The target was endoribonuclease YbeY from Nitrosomonas.

Target sequence: MSTNKQSDTSSQCELKLAIQFATDSIGVPNEQLFRKWVEAALNKPAEVVIRIVDIQEGEALNHQFRGKDAATNVLTFVYSDDAPLFGDIVLCAPIISGEAKQQGKELAAHYAHLTVHGILHLQGYDHISREDAAIMESLETKIITNLNYPDPYAILVTE

Starting binder sequence: MDKILEKKEFKKGKRIVFNFEGKNYRLLVPKSGKKRRLRLTDLDTGEILYEIIIDLDKPGSLVEVFKNKGNSAKEIPKEFFEEILKIIQ

Modelled complex:
């Protein structure tokens, strides 16, 4: 009798991902791209919400939680520090689009970098000290280039 | 008949599972900040229903509700919000 119980249940990094499109902005990546990026950066079981917002909600959230009058590109909300991780990543589409244009980056590449950045924050990485920043940026570069995007920290020089 | 089914403390927040009017919900509550951004999930469907901002300097006050489904924000039902306030004590 068959005992082919050698199950795939040993695959252990469970992810529950919800994408909330709360913007009319053009060029926002689809859910499959966000899932690909989160999976590339995540190494613990997690439940993650990514909410893509317009400028008004982005300004309100940055004011309420950081005391700033302008929107920022990404805000992270962390609910746990043990696996499974619970966290929210809020991405402000108009800010991200403006930054990509200003920096000469493809829009999808900039979203990928900011998404990976938020996922690393959820997992406890930070960039408060110079040493911690170097570790986090090195990991971001590794993940992003493995996704076939340019190094997000490379300096573009035109002549 | 409202009932807390599970309560787990983390360093950065807490997770509360509760029953309200026959349905099971999960509430994620952060521990830091003047305002708290709560996440409410319907455990029977897995749907995240609300992201709720409350102001701890004004107990019982609702600052904002973000509905994560559809285009419009709707007010959270009053009785449900009152239950949430009791639960996060």
């Amino acid at each position: 009798m068959s005992t082919n119980k050698q199950s795939d249940t040993s695959s252990q990094c469970e992810l529950k991902l919800a994408i909330q499109f709360a913007t009319d902005s053009i060029g926002v990546p689809n859910e499959q791209l966000f899932r690909k990026w989160v999976e590339a950066a995540l190494n613990k079981p997690a439940e993650v919400v990514i909410r893509i917002v317009d400028i008004q909600e982005g300004e309100a959230l940055n004011h309420q939680f950081r005391g700033k009058d302008a929107a920022t590109n990404v805000l992270t909300f962390v609910y746990s520090d043990d696996a499974p991780l619970f966290g929210d990543i809020v991405l402000c589409a108009p800010i991200i689009s403006g930054e990509a244009k200003q920096q000469g980056k493809e829009l999808a590449a900039h979203y990928a970098h900011l998404t990976v950045h938020g996922i690393l924050h959820l997992q406890g990485y930070d960039h408060i000290s110079r040493e911690d920043a170097a570790i986090m940026e090195s990991l971001e570069t590794k993940i992003i280039t493995n996704l076939n995007y340019p190094d997000p920290y490379a300096i573009l020089v035109t002549e | 008949m409202d009932k807390i089914l599970e309560k787990k403390e983390f360093k950065k927040g807490k997770r509360i599972v509760f029953n309200f009017e026959g349905k099971n919900y999960r509430l994620l509550v952060p521990k830091s900040g003047k305002k708290r951004r709560l996440r409410l999930t319907d455990l029977d469907t897995g749907e995240i229903l609300y992201e709720i901002i409350i102001d701890l300097d004004k107990p019982g006050s609702l600052v904002e509700v973000f509905k994560n489904k559809g285009n419009s924000a709707k007010e959270i039902p009053k009785e449900f919000f009152e239950e949430i306030l009791k639960i996060i004590q």

All structures and outcomes described here were computed from models of the binder with its target, not measured.

The first design, I53A, was predicted to weaken binding. Ile53, on the binder's fifth strand, had rested against Phe65 in a target helix, and with alanine there the complex could not be modeled reliably. A methyl group was probably too short to cover the aromatic ring. The starting binder remained the template.

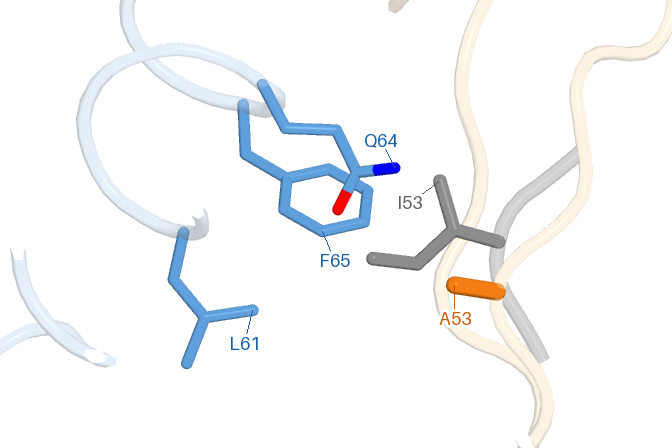
I53A near target Leu61, Gln64 and Phe65, with the old side chain in gray, the new one in orange and target residues in blue. In every panel, a dashed line is a polar contact in that particular model; a bond that most other predictions lack is treated as absent in the text.

R15W, on the second strand, was expected to reduce affinity. The binder's Arg15 had lain against target Phe86, whereas the tryptophan variant found no dependable placement. A rigid indole may have fitted poorly where a flexible chain could bend, though this remained conjecture. The swap was dropped.

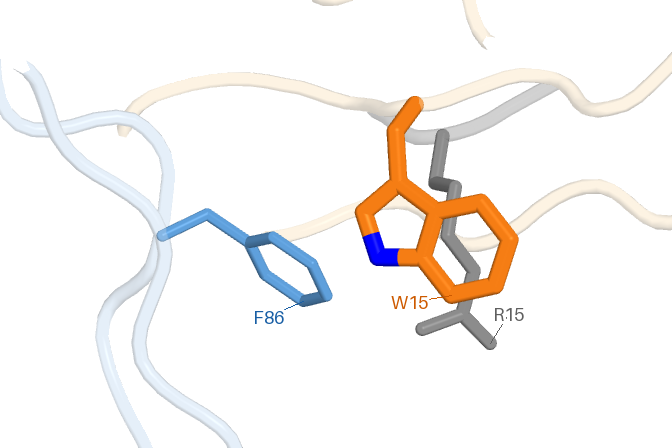
R15W beside target Phe86.

The paired swaps R37K/I48V were predicted to strengthen binding. On the fourth strand, lysine preserved arginine's packing against target Phe65 and Phe77 and its salt bridge to Asp88, while the hydrogen bond to Tyr79 now involved the backbone. Val48, on the fifth strand, only grazed target Val49, which isoleucine had pressed against. The binder's Lys12 also gained contact with target Ser80. Neither swap could be credited alone, and both entered the template.

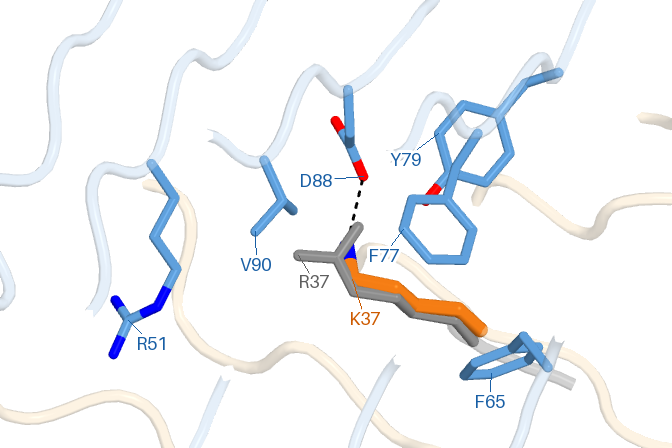
R37K with target Phe65, Phe77, Tyr79 and Asp88.

With N68Q, predicted affinity was essentially unchanged. The binder's loop residue Asn68 had only brushed target Arg51, and the longer glutamine reached Gln20. This extra contact apparently added little, so the template stood.

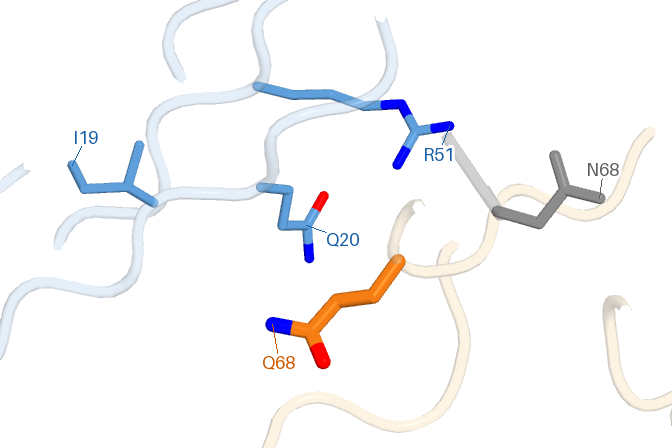
N68Q near target Ile19, Gln20 and Arg51, with the old binder laid onto the new pose.

L38Q/K69Y was predicted to weaken binding severely. The binder's Leu38, on the fourth strand, had scarcely reached target Tyr79, and its loop residue Lys69 had no lasting partner. The variant gave no trustworthy complex, which such marginal contacts could not explain. A polar residue in place of leucine might have unsettled the binder's own sheet. Both swaps were discarded.

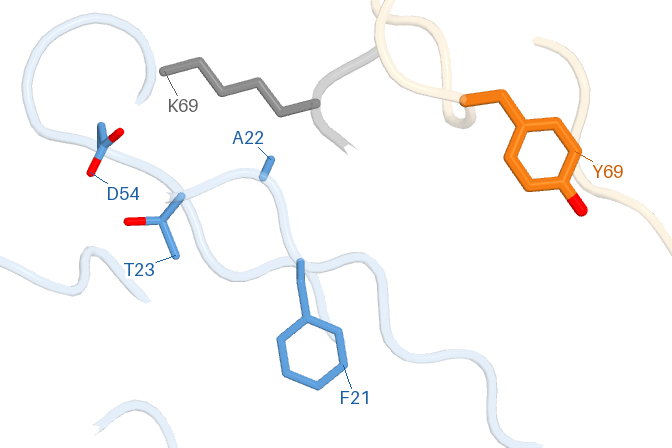
K69Y near target Phe21, Ala22, Thr23 and Asp54, with the variant laid onto the earlier design's pose.

For K37W, the prediction was reduced affinity. Tryptophan kept lysine's contacts with target Phe65, Phe77 and Tyr79, extended to Leu61 and Val90, and replaced the salt bridge to Asp88 with packing and a hydrogen bond. Broader contact therefore did not account for the result. Possibly the lost positive charge mattered while the binder's Glu51 still sat close to the like-charged Asp88. The template kept lysine.

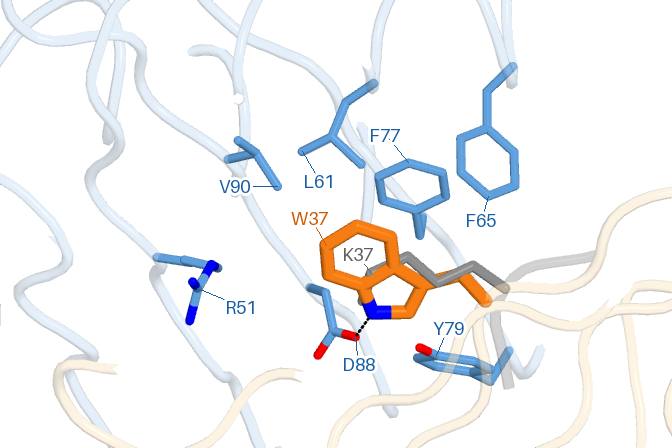
K37W among target Leu61, Phe65, Phe77, Tyr79, Asp88 and Val90.

The design R26K/K37Q/E51L was expected to enhance affinity. Lys26, on the third strand, maintained the salt bridge to target Glu47, although it lay near the target's positive Lys16. Gln37 hydrogen-bonded to target Asp88 and kept Phe77 and Tyr79 as partners, but let go of Phe65. On the fifth strand, Leu51 made only faint contacts, yet it removed the negative charge beside Asp88. Relief of that repulsion plausibly made a neutral residue 37 affordable, though no swap was isolated. All three were carried forward.

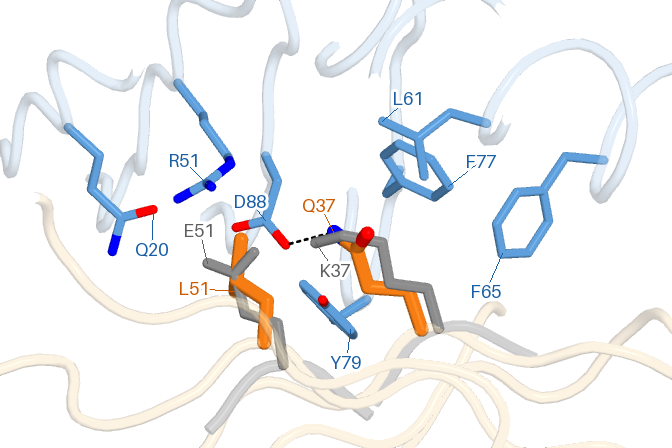
K37Q/E51L with target Gln20, Arg51, Phe77, Tyr79 and Asp88.

A large loss of affinity was predicted for L62V/N68I, both in binder loops. Position 62 had no stable target contact before or after, while Ile68 packed against target Gln20, which asparagine had only skimmed. Elsewhere, the binder's Lys12 shifted from target Val78 to Ser80, and its Phe66 lost Arg51. These mixed changes did not explain so large a drop, though β-branched side chains may have strained the loops. The template was unchanged.

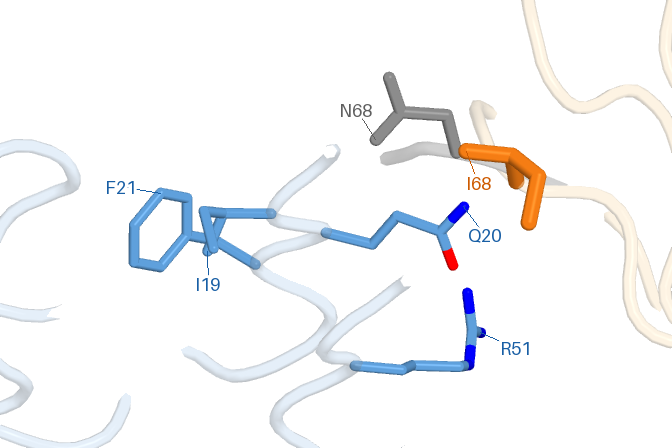
N68I near target Ile19, Gln20, Phe21 and Arg51.

The single swap V29A was predicted to strengthen binding. Both valine and alanine at this third-strand position made only glancing contact with target Tyr79. The visible gain lay elsewhere, as the binder's Ile53 now packed against target Leu61 and Gln64. The smaller residue may have let the sheet settle closer to the target helix. Ala29 joined the template.

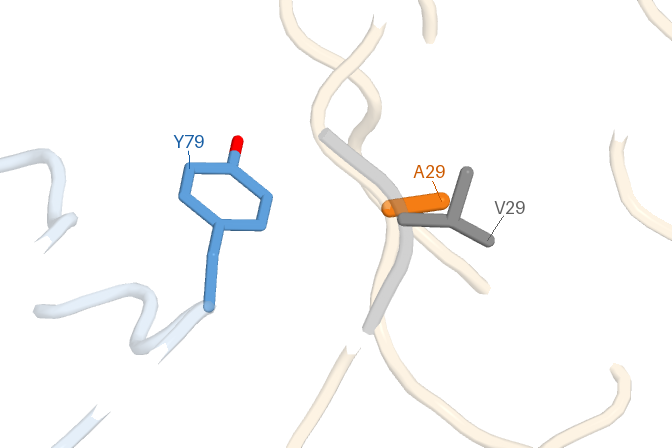
V29A beside target Tyr79.

Q37M/R39S/N68H was expected to reduce affinity sharply. Met37 covered target Leu61, Phe65 and Phe77 but gave up the hydrogen bonds to Tyr79 and Asp88. The binder's Arg39, also on the fourth strand, had formed salt bridges to target Glu47 and Asp88, bonded to the backbone at Glu47 and Gly87, and packed against Val49 and Tyr79. Serine, short and uncharged, retained almost none of this. His68 added hydrogen bonds to target Gln20 and Arg51, evidently without compensating. Losing arginine was the likeliest cause, and none of the swaps was kept.

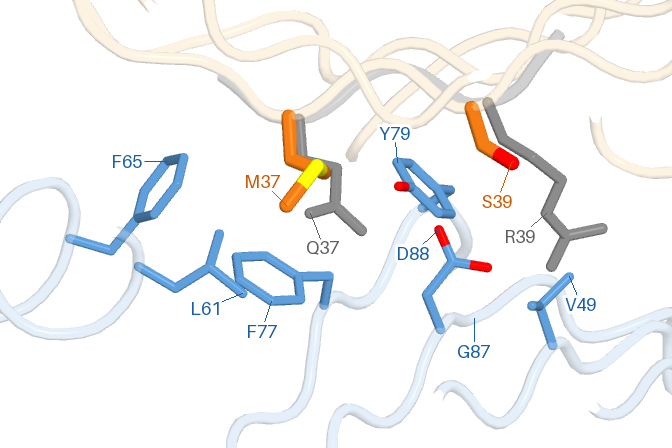
Q37M/R39S with target Val49, Phe65, Phe77, Tyr79, Gly87 and Asp88.

Binding was predicted to weaken greatly with K12A/L38Q. In the binder's loop, Lys12 had lain along target Val78 and Asp81, whereas alanine touched Ser80 and Asp81. Gln38 stayed at the fringe of target Tyr79, like leucine. These modest changes explained little. L38Q had now appeared in two strongly disfavored designs, suggesting a structural role for leucine, although it was never tested alone. The template stood.

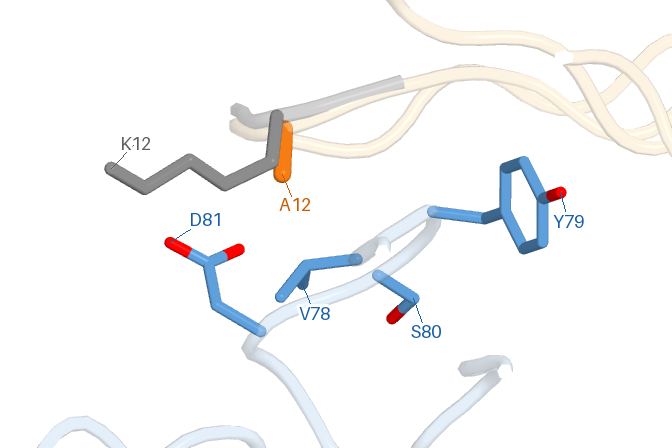
K12A along target Val78, Tyr79, Ser80 and Asp81.

A29V/Q37Y/N68T was expected to reduce affinity. Tyr37 packed against target Phe65, Phe77 and Asp88 but lacked glutamine's hydrogen bond to Asp88, and Thr68 leaned on target Gln20. With valine restored at position 29, the binder's Ile53 lost target Leu61. This partly reversed the change seen with V29A, so valine probably contributed. The design was set aside.

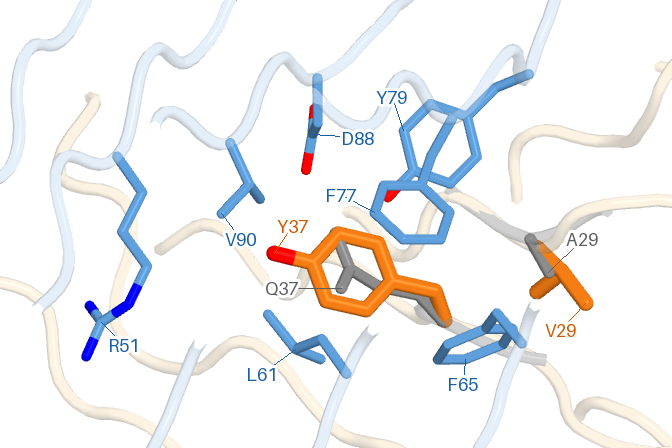
Q37Y/A29V near target Phe65, Phe77, Tyr79 and Asp88.

For L28F/Q37W/L51F, the models predicted stronger binding. Phe28, on the third strand, kept leucine's contacts with target Tyr79 and Phe86 and added Glu47. Trp37 spread over target Leu61, Phe65, Phe77 and Val90 while preserving hydrogen bonds to Tyr79 and Asp88. Phe51 packed against target Gln20, Val49, Arg51 and Asp88, where leucine had made little contact. The binder's Asn68 also gained a backbone hydrogen bond to target Arg51.

Tryptophan at 37 had been unfavorable as a lone swap, so its value seemed to depend on its surroundings, perhaps including the removal of the binder's Glu51. The three aromatic residues shared the credit and entered the template together.

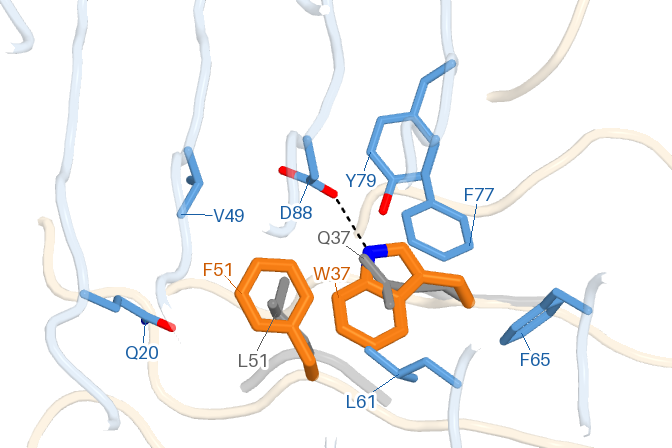
Q37W/L51F with target Gln20, Val49, Leu61, Phe65, Phe77, Tyr79 and Asp88.

S32E/I87L left predicted binding about where it was. Neither the binder's loop position 32 nor its helix position 87 engaged the target consistently, before or after. Its Pro30 and Lys35 regained contact with target Tyr79 and Phe65, respectively, without evident benefit. The template was retained.

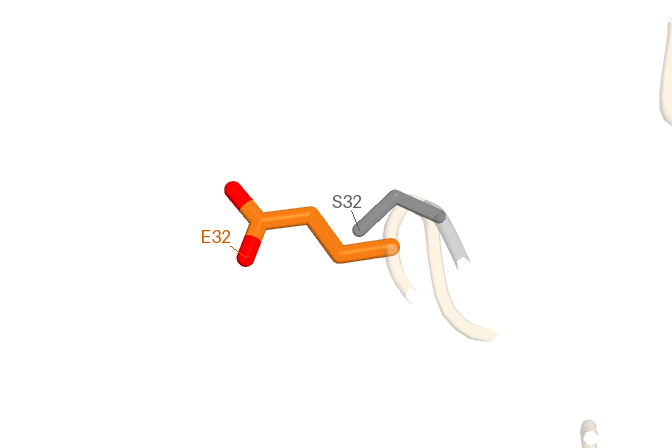
S32E, with no target residue close enough to be drawn.

No appreciable change in affinity was expected from K11R/V63L/N68Q. In a binder loop, Arg11 formed a salt bridge with target Asp81, which lysine had hardly reached. Position 63, on the sixth strand, remained at the margin of target Gln64. Gln68 kept contact with target Gln20 but lost the backbone hydrogen bond to Arg51. Gains and losses may have canceled, and the swaps were not adopted.

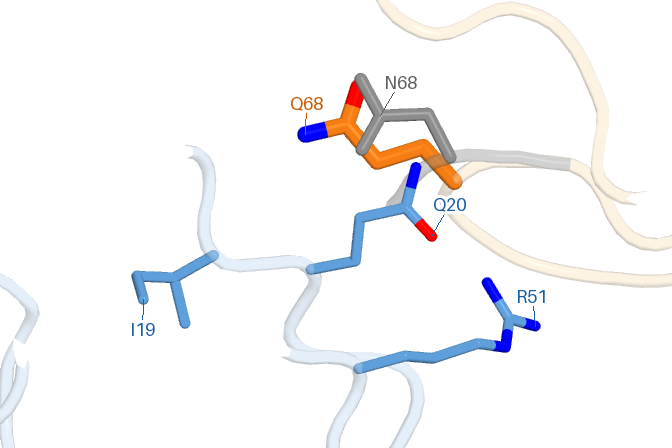
N68Q beside target Ile19, Gln20 and Arg51.

K26R/A29R/I53Q was predicted to weaken binding markedly. Arg26 preserved the salt bridge to target Glu47, and Arg29 found no regular partner. Gln53 exchanged isoleucine's packing against target Leu61, Gln64 and Phe65 for a hydrogen bond to Gln64. The binder's Trp37 also lost its backbone bond to target Tyr79. As with I53A, uncovering the helix's nonpolar face probably hurt, though a bulky residue at 29 could have contributed. These swaps were discarded.

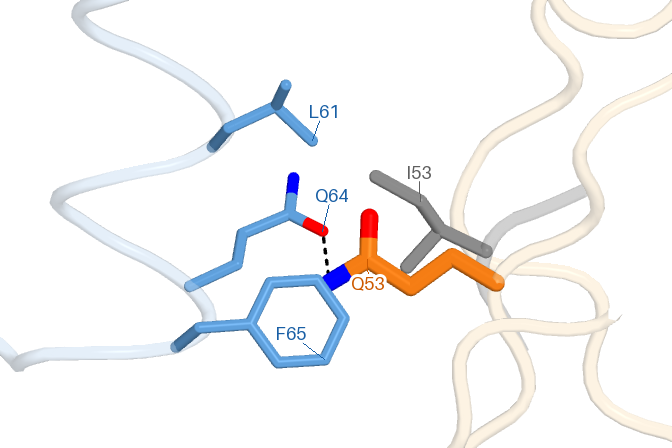
I53Q against target Leu61, Gln64 and Phe65.

The best design overall was thus the template established by L28F/Q37W/L51F, which differed from the start by R26K/L28F/V29A/R37W/I48V/E51F. Its interface was modeled with confidence, and it was predicted to bind far more strongly than the starting binder.

Final binder sequence: MDKILEKKEFKKGKRIVFNFEGKNYKLFAPKSGKKRWLRLTDLDTGEVLYFIIIDLDKPGSLVEVFKNKGNSAKEIPKEFFEEILKIIQ

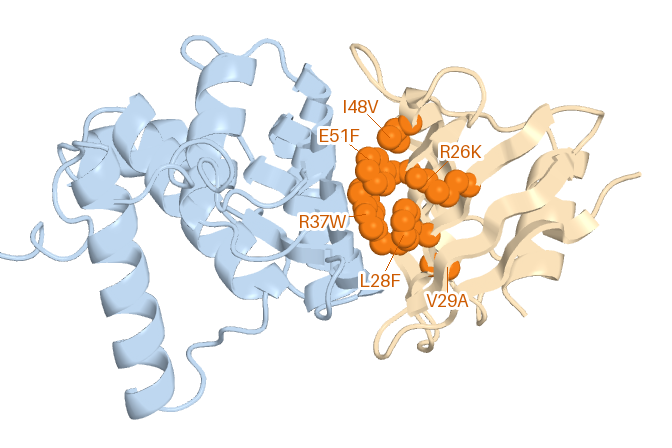
The whole final complex, with the target in pale blue, the binder in pale orange and side chains that differ from the start as orange spheres.

Taken together, the predictions favored a binder that covered the target's nonpolar surface while satisfying its acidic residues. Binder Arg39 paired with target Glu47 and Asp88, supported by a positive residue at 26 facing Glu47. Binder Ile53 and Phe66 supplied hydrophobic cover for the target helix bearing Leu61. At binder position 37, the favored side chains contacted target Phe77 and could donate a hydrogen bond or salt bridge to Asp88, with tryptophan favored only in company with Phe28 and Phe51. Those phenylalanines covered target Tyr79 and Phe86, and Gln20 and Val49, respectively. Alanine was preferred at binder position 29, and no design replacing Asn68 improved on its template.

The predictions argued against a small or polar residue at binder position 53 and tryptophan at 15. With less certainty, because these swaps came in groups, they also disfavored shortening Arg39, making Leu38 polar, and placing a negative charge beside target Asp88.